# Side-chain substitutions in a minibinder against a DUF1840 protein

A methionine, flanked on a beta strand by an isoleucine and a second methionine, lay at the centre of the target site. Such a residue can offer a partner both a flexible, nonpolar side chain and backbone groups for hydrogen bonding. The target was a DUF1840 domain-containing protein from Betaproteobacteria.

Target sequence: MLVKFNSSTSGQIMMLSPVARQLLEILQKDCTARGVITTEQLPEAIARLRRAVADGRASPAEAVAAQTTSPARSDDSNDDQKVDGPPIGLAQRAFPLIELLEWTRKEDGFVLWEAAKDF

Starting minibinder, 73 residues: SLRAEFRRFISDFWEYFVEEVANKDPLYRGVTKKHFARVWRRQFPPGTYWLTRAQFDRLVRSLARVARRLLAQ

In silico complex, binder last:
Amino acid sequence: MLVKFNSSTSGQIMMLSPVARQLLEILQKDCTARGVITTEQLPEAIARLRRAVADGRASPAEAVAAQTTSPARSDDSNDDQKVDGPPIGLAQRAFPLIELLEWTRKEDGFVLWEAAKDF
Amino acid sequence: SLRAEFRRFISDFWEYFVEEVANKDPLYRGVTKKHFARVWRRQFPPGTYWLTRAQFDRLVRSLARVARRLLAQ
Repeated sequence: MLVKFNSSTSGQIMMLSPVARQLLEILQKDCTARGVITTEQLPEAIARLRRAVADGRASPAEAVAAQTTSPARSDDSNDDQKVDGPPIGLAQRAFPLIELLEWTRKEDGFVLWEAAKDF
Repeated sequence: SLRAEFRRFISDFWEYFVEEVANKDPLYRGVTKKHFARVWRRQFPPGTYWLTRAQFDRLVRSLARVARRLLAQ
């Protein structure tokens, strides 16, 4: 399922609901079919995402996962043999939303998200 | 596995394309998931899991060209 993040000022991005859920959970948002990151919430939202990315890079286990780089085609990442396989790292997953939020903040905008259903 | 996860990404974007584009415009009636996947793989690196609106619109324009070719047959 796709989740669309619409900036009032900067454009739209689309991402898969598992990725969007992870990011919204970092922002302490419910993964509802629709929601908002208000203009007033943008500074804290950006800081939370950047902190989570930095914390992931500092952890030895997560640093190992990040060292597999942009492994979009790596089937040999070992954690996928357990459930879903190793995800693209948190820094890569968060990057498009961080940039959207930063550009939106510069213009004093807000970001809405929309999906077909709660996720 | 990462390969299985990336196939799910293409399938999810295909479902979105069907729901938001193909179901709303009869031009795309002959466009299959195979056509979509071929155009997708030509335009995007393996493992692409997010798009801008502009990237999605570019994909749709490419599929419109495929659709018109199918109608000309």

All structures and binding outcomes here were computed, and none was measured in the laboratory. Each variant was built on the best design so far, called the working design, and compared with it.

## R3H+D12F+R53Y

After R3H+D12F+R53Y, the binder was predicted to hold the target more loosely than the starting design did. The substitutions removed charges from helices 1 and 3. Neither design could be placed reliably on the target, so no contact explained the decline.

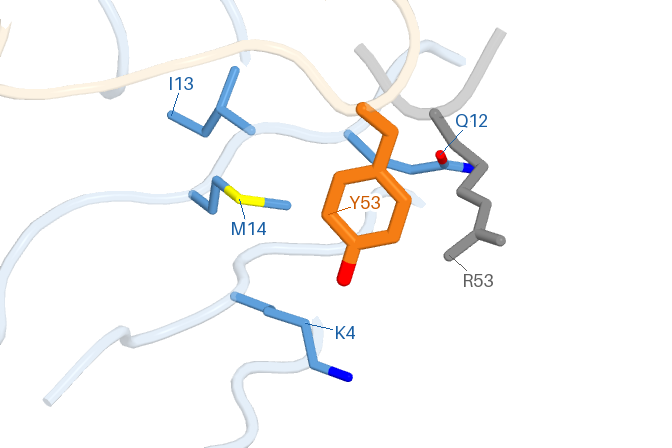
R53Y is shown with the old side chain in gray, the new one in orange and target K4, Q12, I13 and M14 in blue. In every panel, a dashed line is a polar contact in that particular model; only those that persist from model to model count as bonds in the text.

## F56L

F56L was expected to make the binder less potent at binding. Leucine kept this helix 3 position nonpolar while giving up the aromatic ring, but the binding geometry was too uncertain to show what was lost.

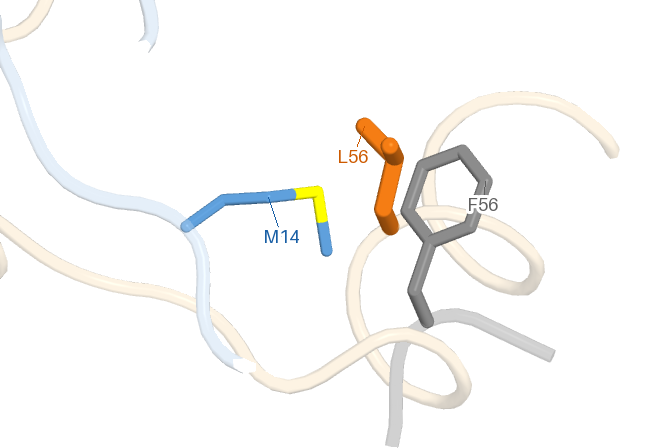
F56L is shown beside target M14.

## P46K+G47V+F56A

Predicted binding after P46K+G47V+F56A was worse than that of the starting design. Replacing proline and glycine can reshape a loop, and alanine removed most of the side chain at position 56. Without a dependable model of the complex, any of these could have been responsible.

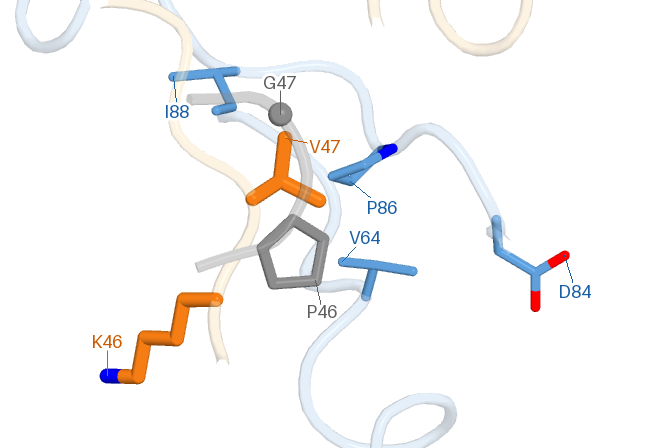
P46K+G47V is shown near target V64, D84, P86 and I88, with the old binder laid onto the new pose.

## Y49T

With Y49T, the binder was expected to bind less avidly. A small, branched side chain replaced a large aromatic one in the loop before strand 1. The contacts remained unresolved, and the starting sequence was still the working design.

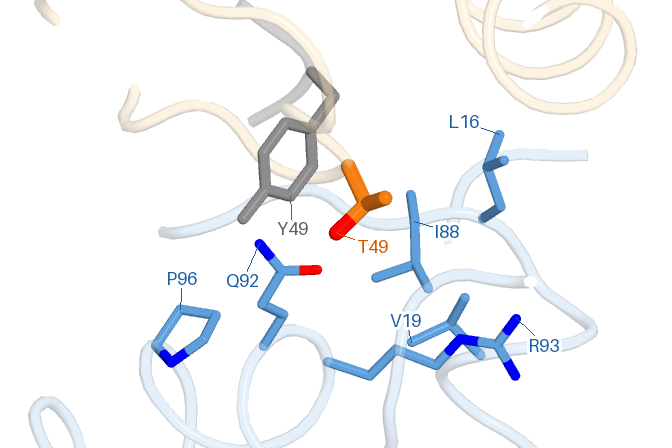
Y49T is shown with target L16, V19, I88, Q92, R93 and P96.

## F6R

After F6R, the modelled binder gripped the target far more tightly. It now had a well-defined placement, although the new arginine on helix 1 made no persistent contact with the target. The benefit may have been indirect, perhaps because a charged side chain favored a different arrangement of the helix than phenylalanine did. F6R entered the working design.

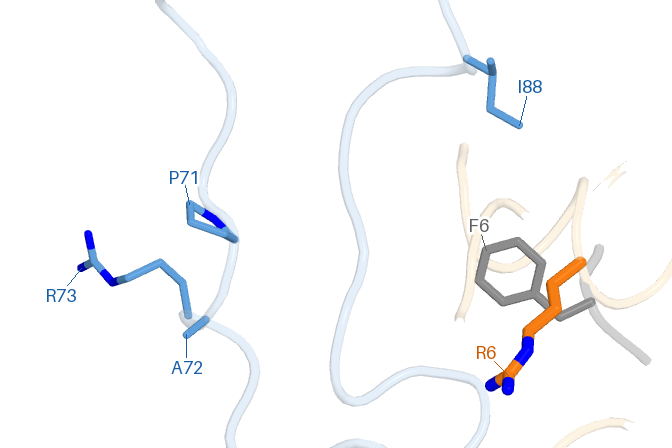
F6R is shown with target P71, A72, R73 and I88.

## Y16E

Y16E left predicted binding potency about the same. On helix 1, glutamate rested against target L2, as tyrosine had, and added a salt bridge to target K4. The cost of drawing charges away from water may have offset their attraction. The working design kept Y16.

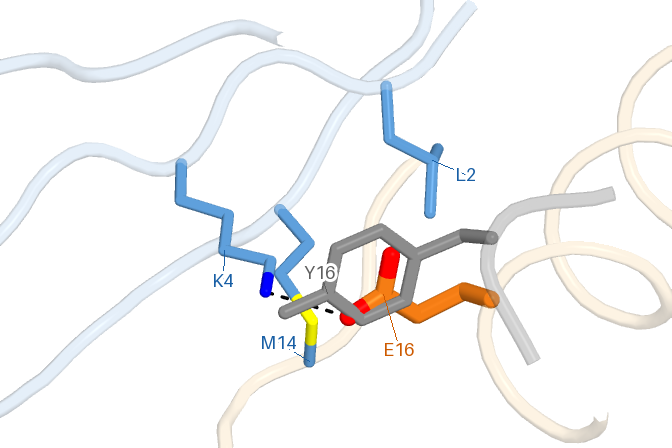
Y16E is shown beside target L2, K4 and M14.

## L51W

Computed binding after L51W was far worse than that of the working design. Binder L51, in strand 1, had formed a backbone hydrogen bond with target M14, whereas the variant had no reliable placement. The bulky indole may have obstructed the pairing of the strands.

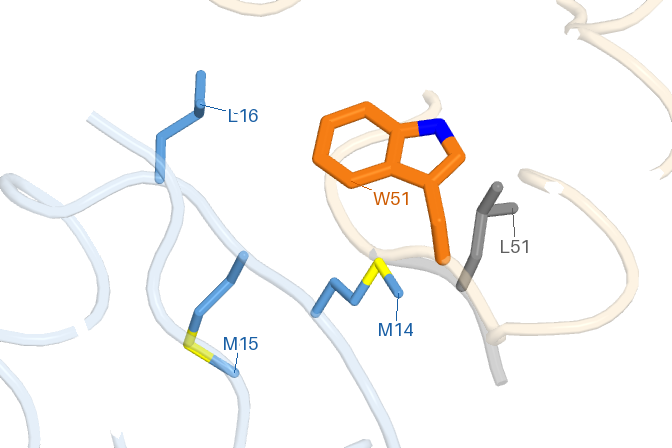
L51W is shown along target M14, M15 and L16.

## Y49V

The Y49V variant was expected to bind less avidly. Tyrosine had lain against target V19, I88, Q92, R93 and P96 and hydrogen-bonded to the backbone of Q92 and R93. Valine reached only I88. Binder W50 also lost its packing against target M15, and binder R53 its backbone bond to target Q12, suggesting that the tyrosine helped seat the adjoining strand in this design.

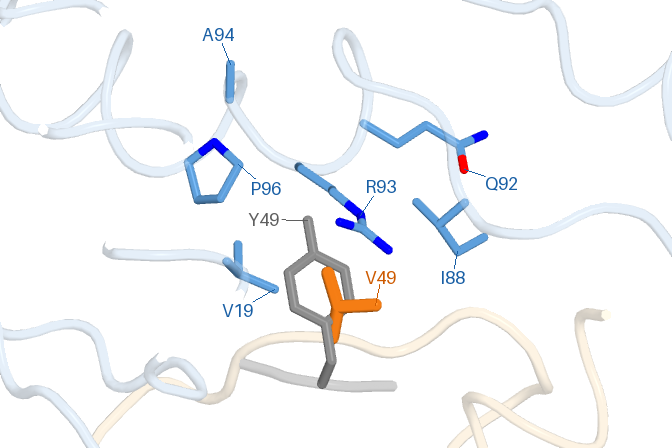
Y49V is shown among target V19, I88, Q92, R93 and P96.

## F9A

After F9A, the binder was predicted to hold on far more tightly. Phenylalanine on helix 1 had touched target L16 and I88, and alanine touched only L16. However, binder Y49 gained both packing and a backbone hydrogen bond with target L16. Removing the ring probably let the chains settle closer, so a side chain that made contacts may still have been in the way. F9A was carried forward.

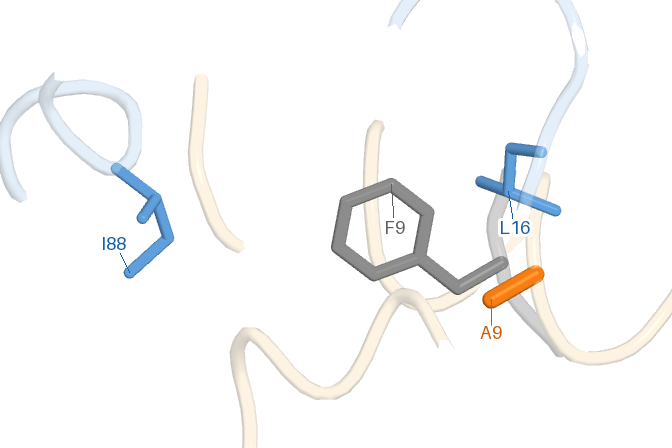
F9A is shown beside target L16 and I88.

## W50I

W50I made the binder far less potent in the predictions. Like tryptophan, isoleucine in strand 1 met target I13, M15 and P96. Elsewhere, binder R53 gained contact with target M14, but binder A9 parted from target L16, and binder Y49 lost hydrogen bonds to the backbone of target L16 and Q92. The smaller, branched side chain may have seated the strand differently.

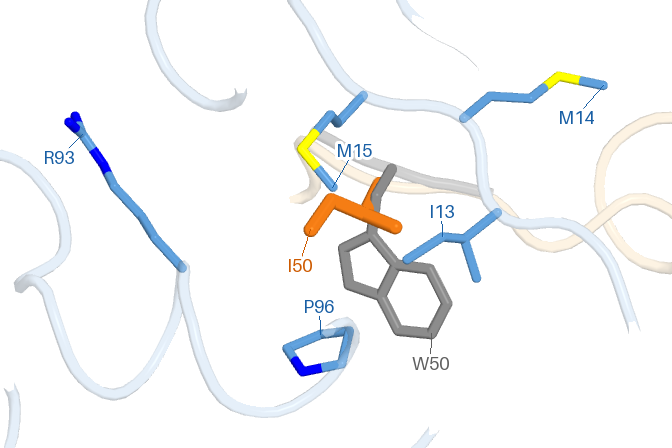
W50I is shown with target I13, M14, M15, R93 and P96.

## W50N

Modelled binding after W50N was far worse than that of the working design. Asparagine still touched target M15 and P96 but no longer reached I13. A small polar amide was probably a poor cover for this nonpolar patch.

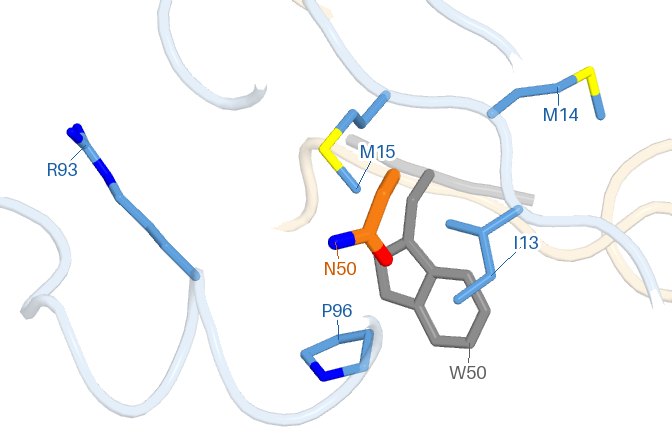
W50N is shown with target I13, M14, M15, R93 and P96.

## R53V

With R53V, the binder was expected to bind less avidly. Valine on helix 3 removed a positive charge close to target K4 and still packed against target Q12. The hydrogen bonds to Q12 disappeared, including the one between backbones, as did a bond from binder S1 to target D84. These losses apparently outweighed any relief from charge repulsion.

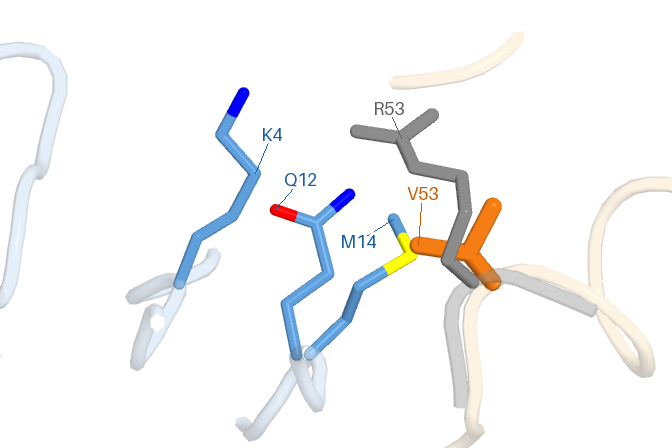
R53V is shown near target K4, Q12 and M14.

## A9L

After A9L, the computed hold on the target was far looser. Leucine still touched target L16, but binder F13 lost its packing there and binder Y49 its backbone bond. Binder Y16 also separated from target M14. Together with F9A, this suggested that a large side chain at binder position 9 wedged the surfaces apart.

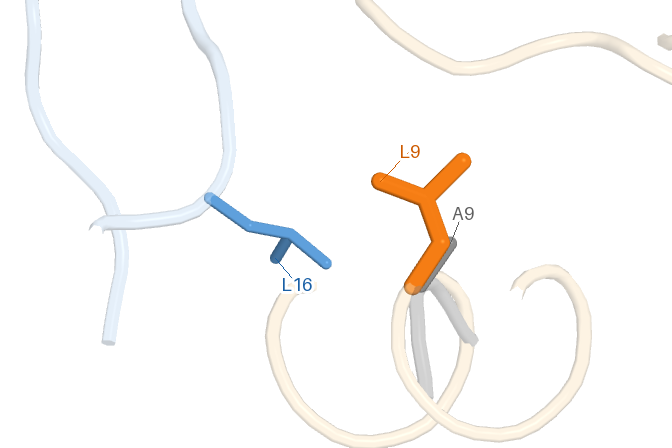
A9L is shown beside target L16, with the old binder laid onto the new pose.

## W50Y

W50Y was predicted to leave the binder about equally potent. Tyrosine preserved the contacts with target I13, M15 and P96. Binder Y49 gained packing against target M15, while binder S1 lost its bond to target D84. Set beside isoleucine and asparagine, tyrosine pointed to a broad aromatic face as the useful feature. The working design kept W50.

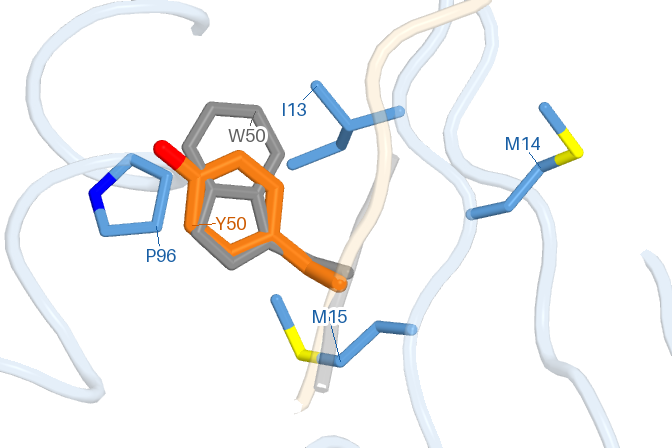
W50Y is shown with target I13, M14, M15 and P96.

## L51F

Predicted binding after L51F was far worse. Phenylalanine kept the backbone bond to target M14 and added packing against it, but helix 1 lost contacts: binder F13 with target M14, binder A9 with target L16, and binder R3 with target D84. In this setting, the ring may have competed with the helix for room.

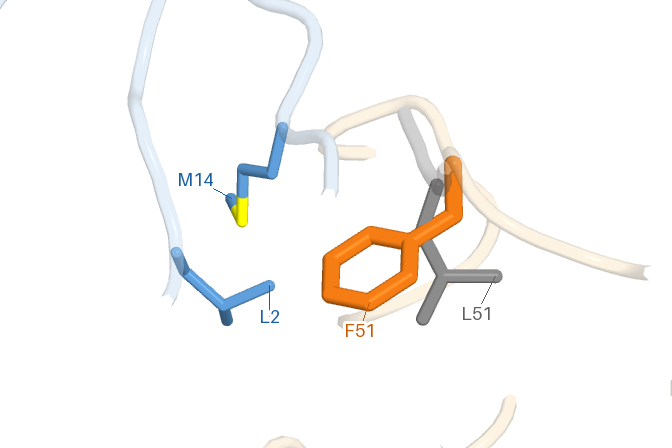
L51F is shown beside target L2 and M14.

## L2E+E5S+R53E

The L2E+E5S+R53E variant was expected to bind far less avidly. On helix 1, position 2 lost its contacts with target D84 and G85, and position 5 lost packing against target P87 and a salt bridge to target R93. Binder E53 retained only the backbone bond to target Q12. The binder shifted, and its S1 and R3 also released target D84. The new glutamate at position 2 may have repelled that aspartate, but no substitution was tested alone.

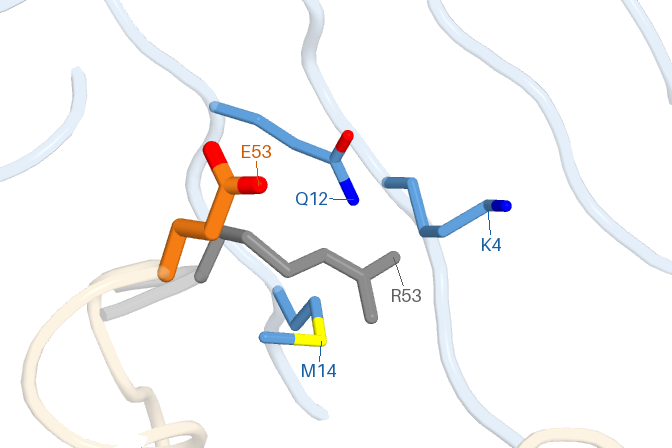
R53E is shown near target K4, Q12 and M14.

## Y49D+L51F+T52N

After Y49D+L51F+T52N, the modelled binder held on about as tightly as the working design. Aspartate kept the backbone bond to target L16 and packing against L16 and V19, but gave up target I88, Q92, R93 and P96. Binder F51 kept its backbone bond and packed against target L2 and M14, while position 52 only grazed the target strand, before and after.

The binder shifted, and its first residues let go of target D84. That repositioning may have accommodated a phenylalanine that had been costly alone. The variant was not adopted.

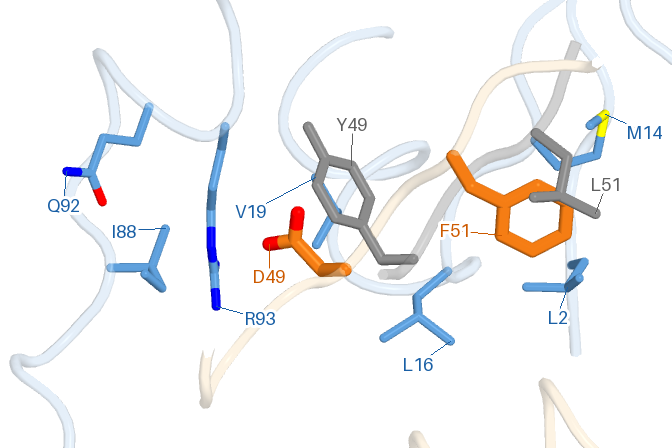
Y49D+L51F is shown with target L2, M14, L16, V19, I88, Q92 and R93.

## Y16E in the F6R+F9A design

This time, Y16E was predicted to make the binder more potent. Tyrosine had packed against target L2, K4 and M14, whereas glutamate kept L2 and formed a salt bridge with K4. Binder D12 also gained contact with target L2, and binder Y49 with target M15. Because the same substitution had been neutral before F9A, the smaller residue at position 9 probably let helix 1 profit from the charge pair. Y16E joined the working design.

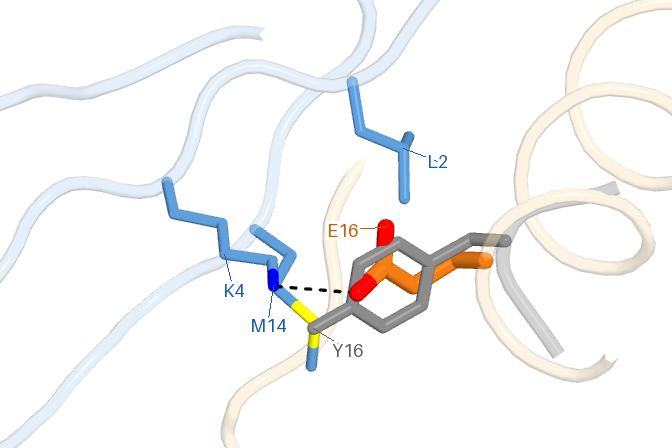
Y16E is shown beside target L2, K4 and M14.

## R8A+Y49T+W50Y

Computed binding after R8A+Y49T+W50Y was better than that of the working design. On helix 1, arginine had rested against target P18, while alanine only brushed target L16. Binder T49 kept the backbone bond to target L16 and packing against L16 and V19, and gained I88 while losing M15, Q92, R93 and P96. Binder Y50 covered target M15 and P96 but no longer I13.

These contacts did not readily explain the gain, and no single substitution could be credited. Y49T alone had hurt the starting design, so its effect probably depended on its surroundings. All three were kept.

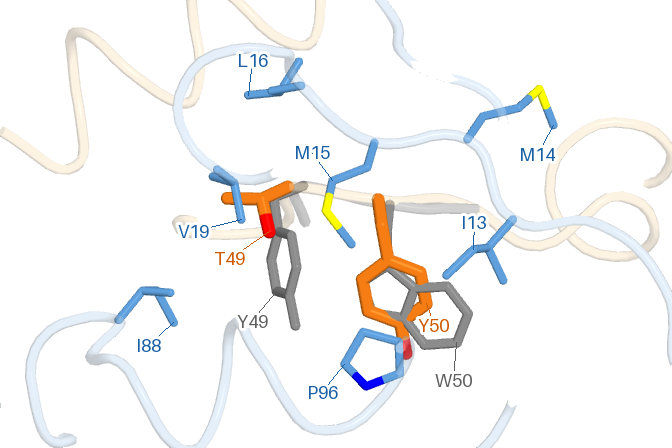
Y49T+W50Y is shown with target I13, M14, M15, L16, V19, I88 and P96.

## The final design and the target's preferences

The best design overall carried F6R+R8A+F9A+Y16E+Y49T+W50Y. It was predicted to bind far better than the start, through a confidently modelled interface.

Final sequence: SLRAERRAAISDFWEEFVEEVANKDPLYRGVTKKHFARVWRRQFPPGTTYLTRAQFDRLVRSLARVARRLLAQ

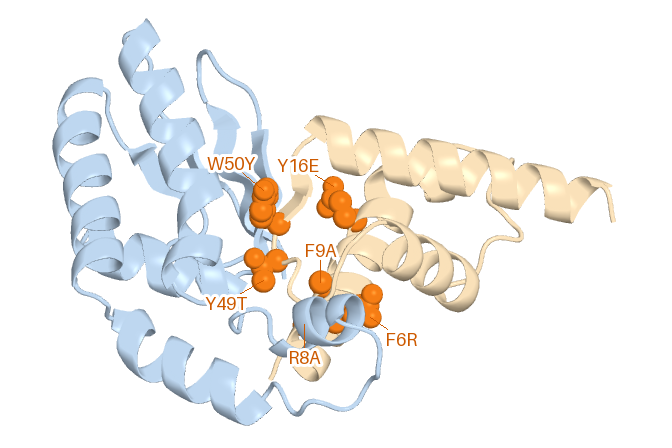
The whole final complex is shown with the target in pale blue, the binder in pale orange and side chains that differ from the start as orange spheres.

The predictions favored a binder whose backbone paired with the target's strand, with binder T49, L51 and R53 bonded to target L16, M14 and Q12, respectively. Along that stretch, they preferred an aromatic ring at position 50 over target M15 and P96, leucine at 51, and arginine at 53 despite the nearby target K4. Small residues at 49 fared well only in combinations that retained the backbone bond to target L16.

On helix 1, the models favored a tiny side chain at position 9 against target L16, and arginine over phenylalanine at 6. Binder E5 and E16 supplied acidic partners for target R93 and K4. Binder D12 hydrogen-bonded to the backbone of target M1, while the rings of binder F13 and, from helix 3, F56 covered target M14.

The predictions argued against bulk at binder position 9, isoleucine or asparagine at 50, a large ring introduced alone at 51, valine at 53 and smaller side chains at 56. Above all, they favored side chains that covered the target's nonpolar surface while leaving room for the backbones to pair.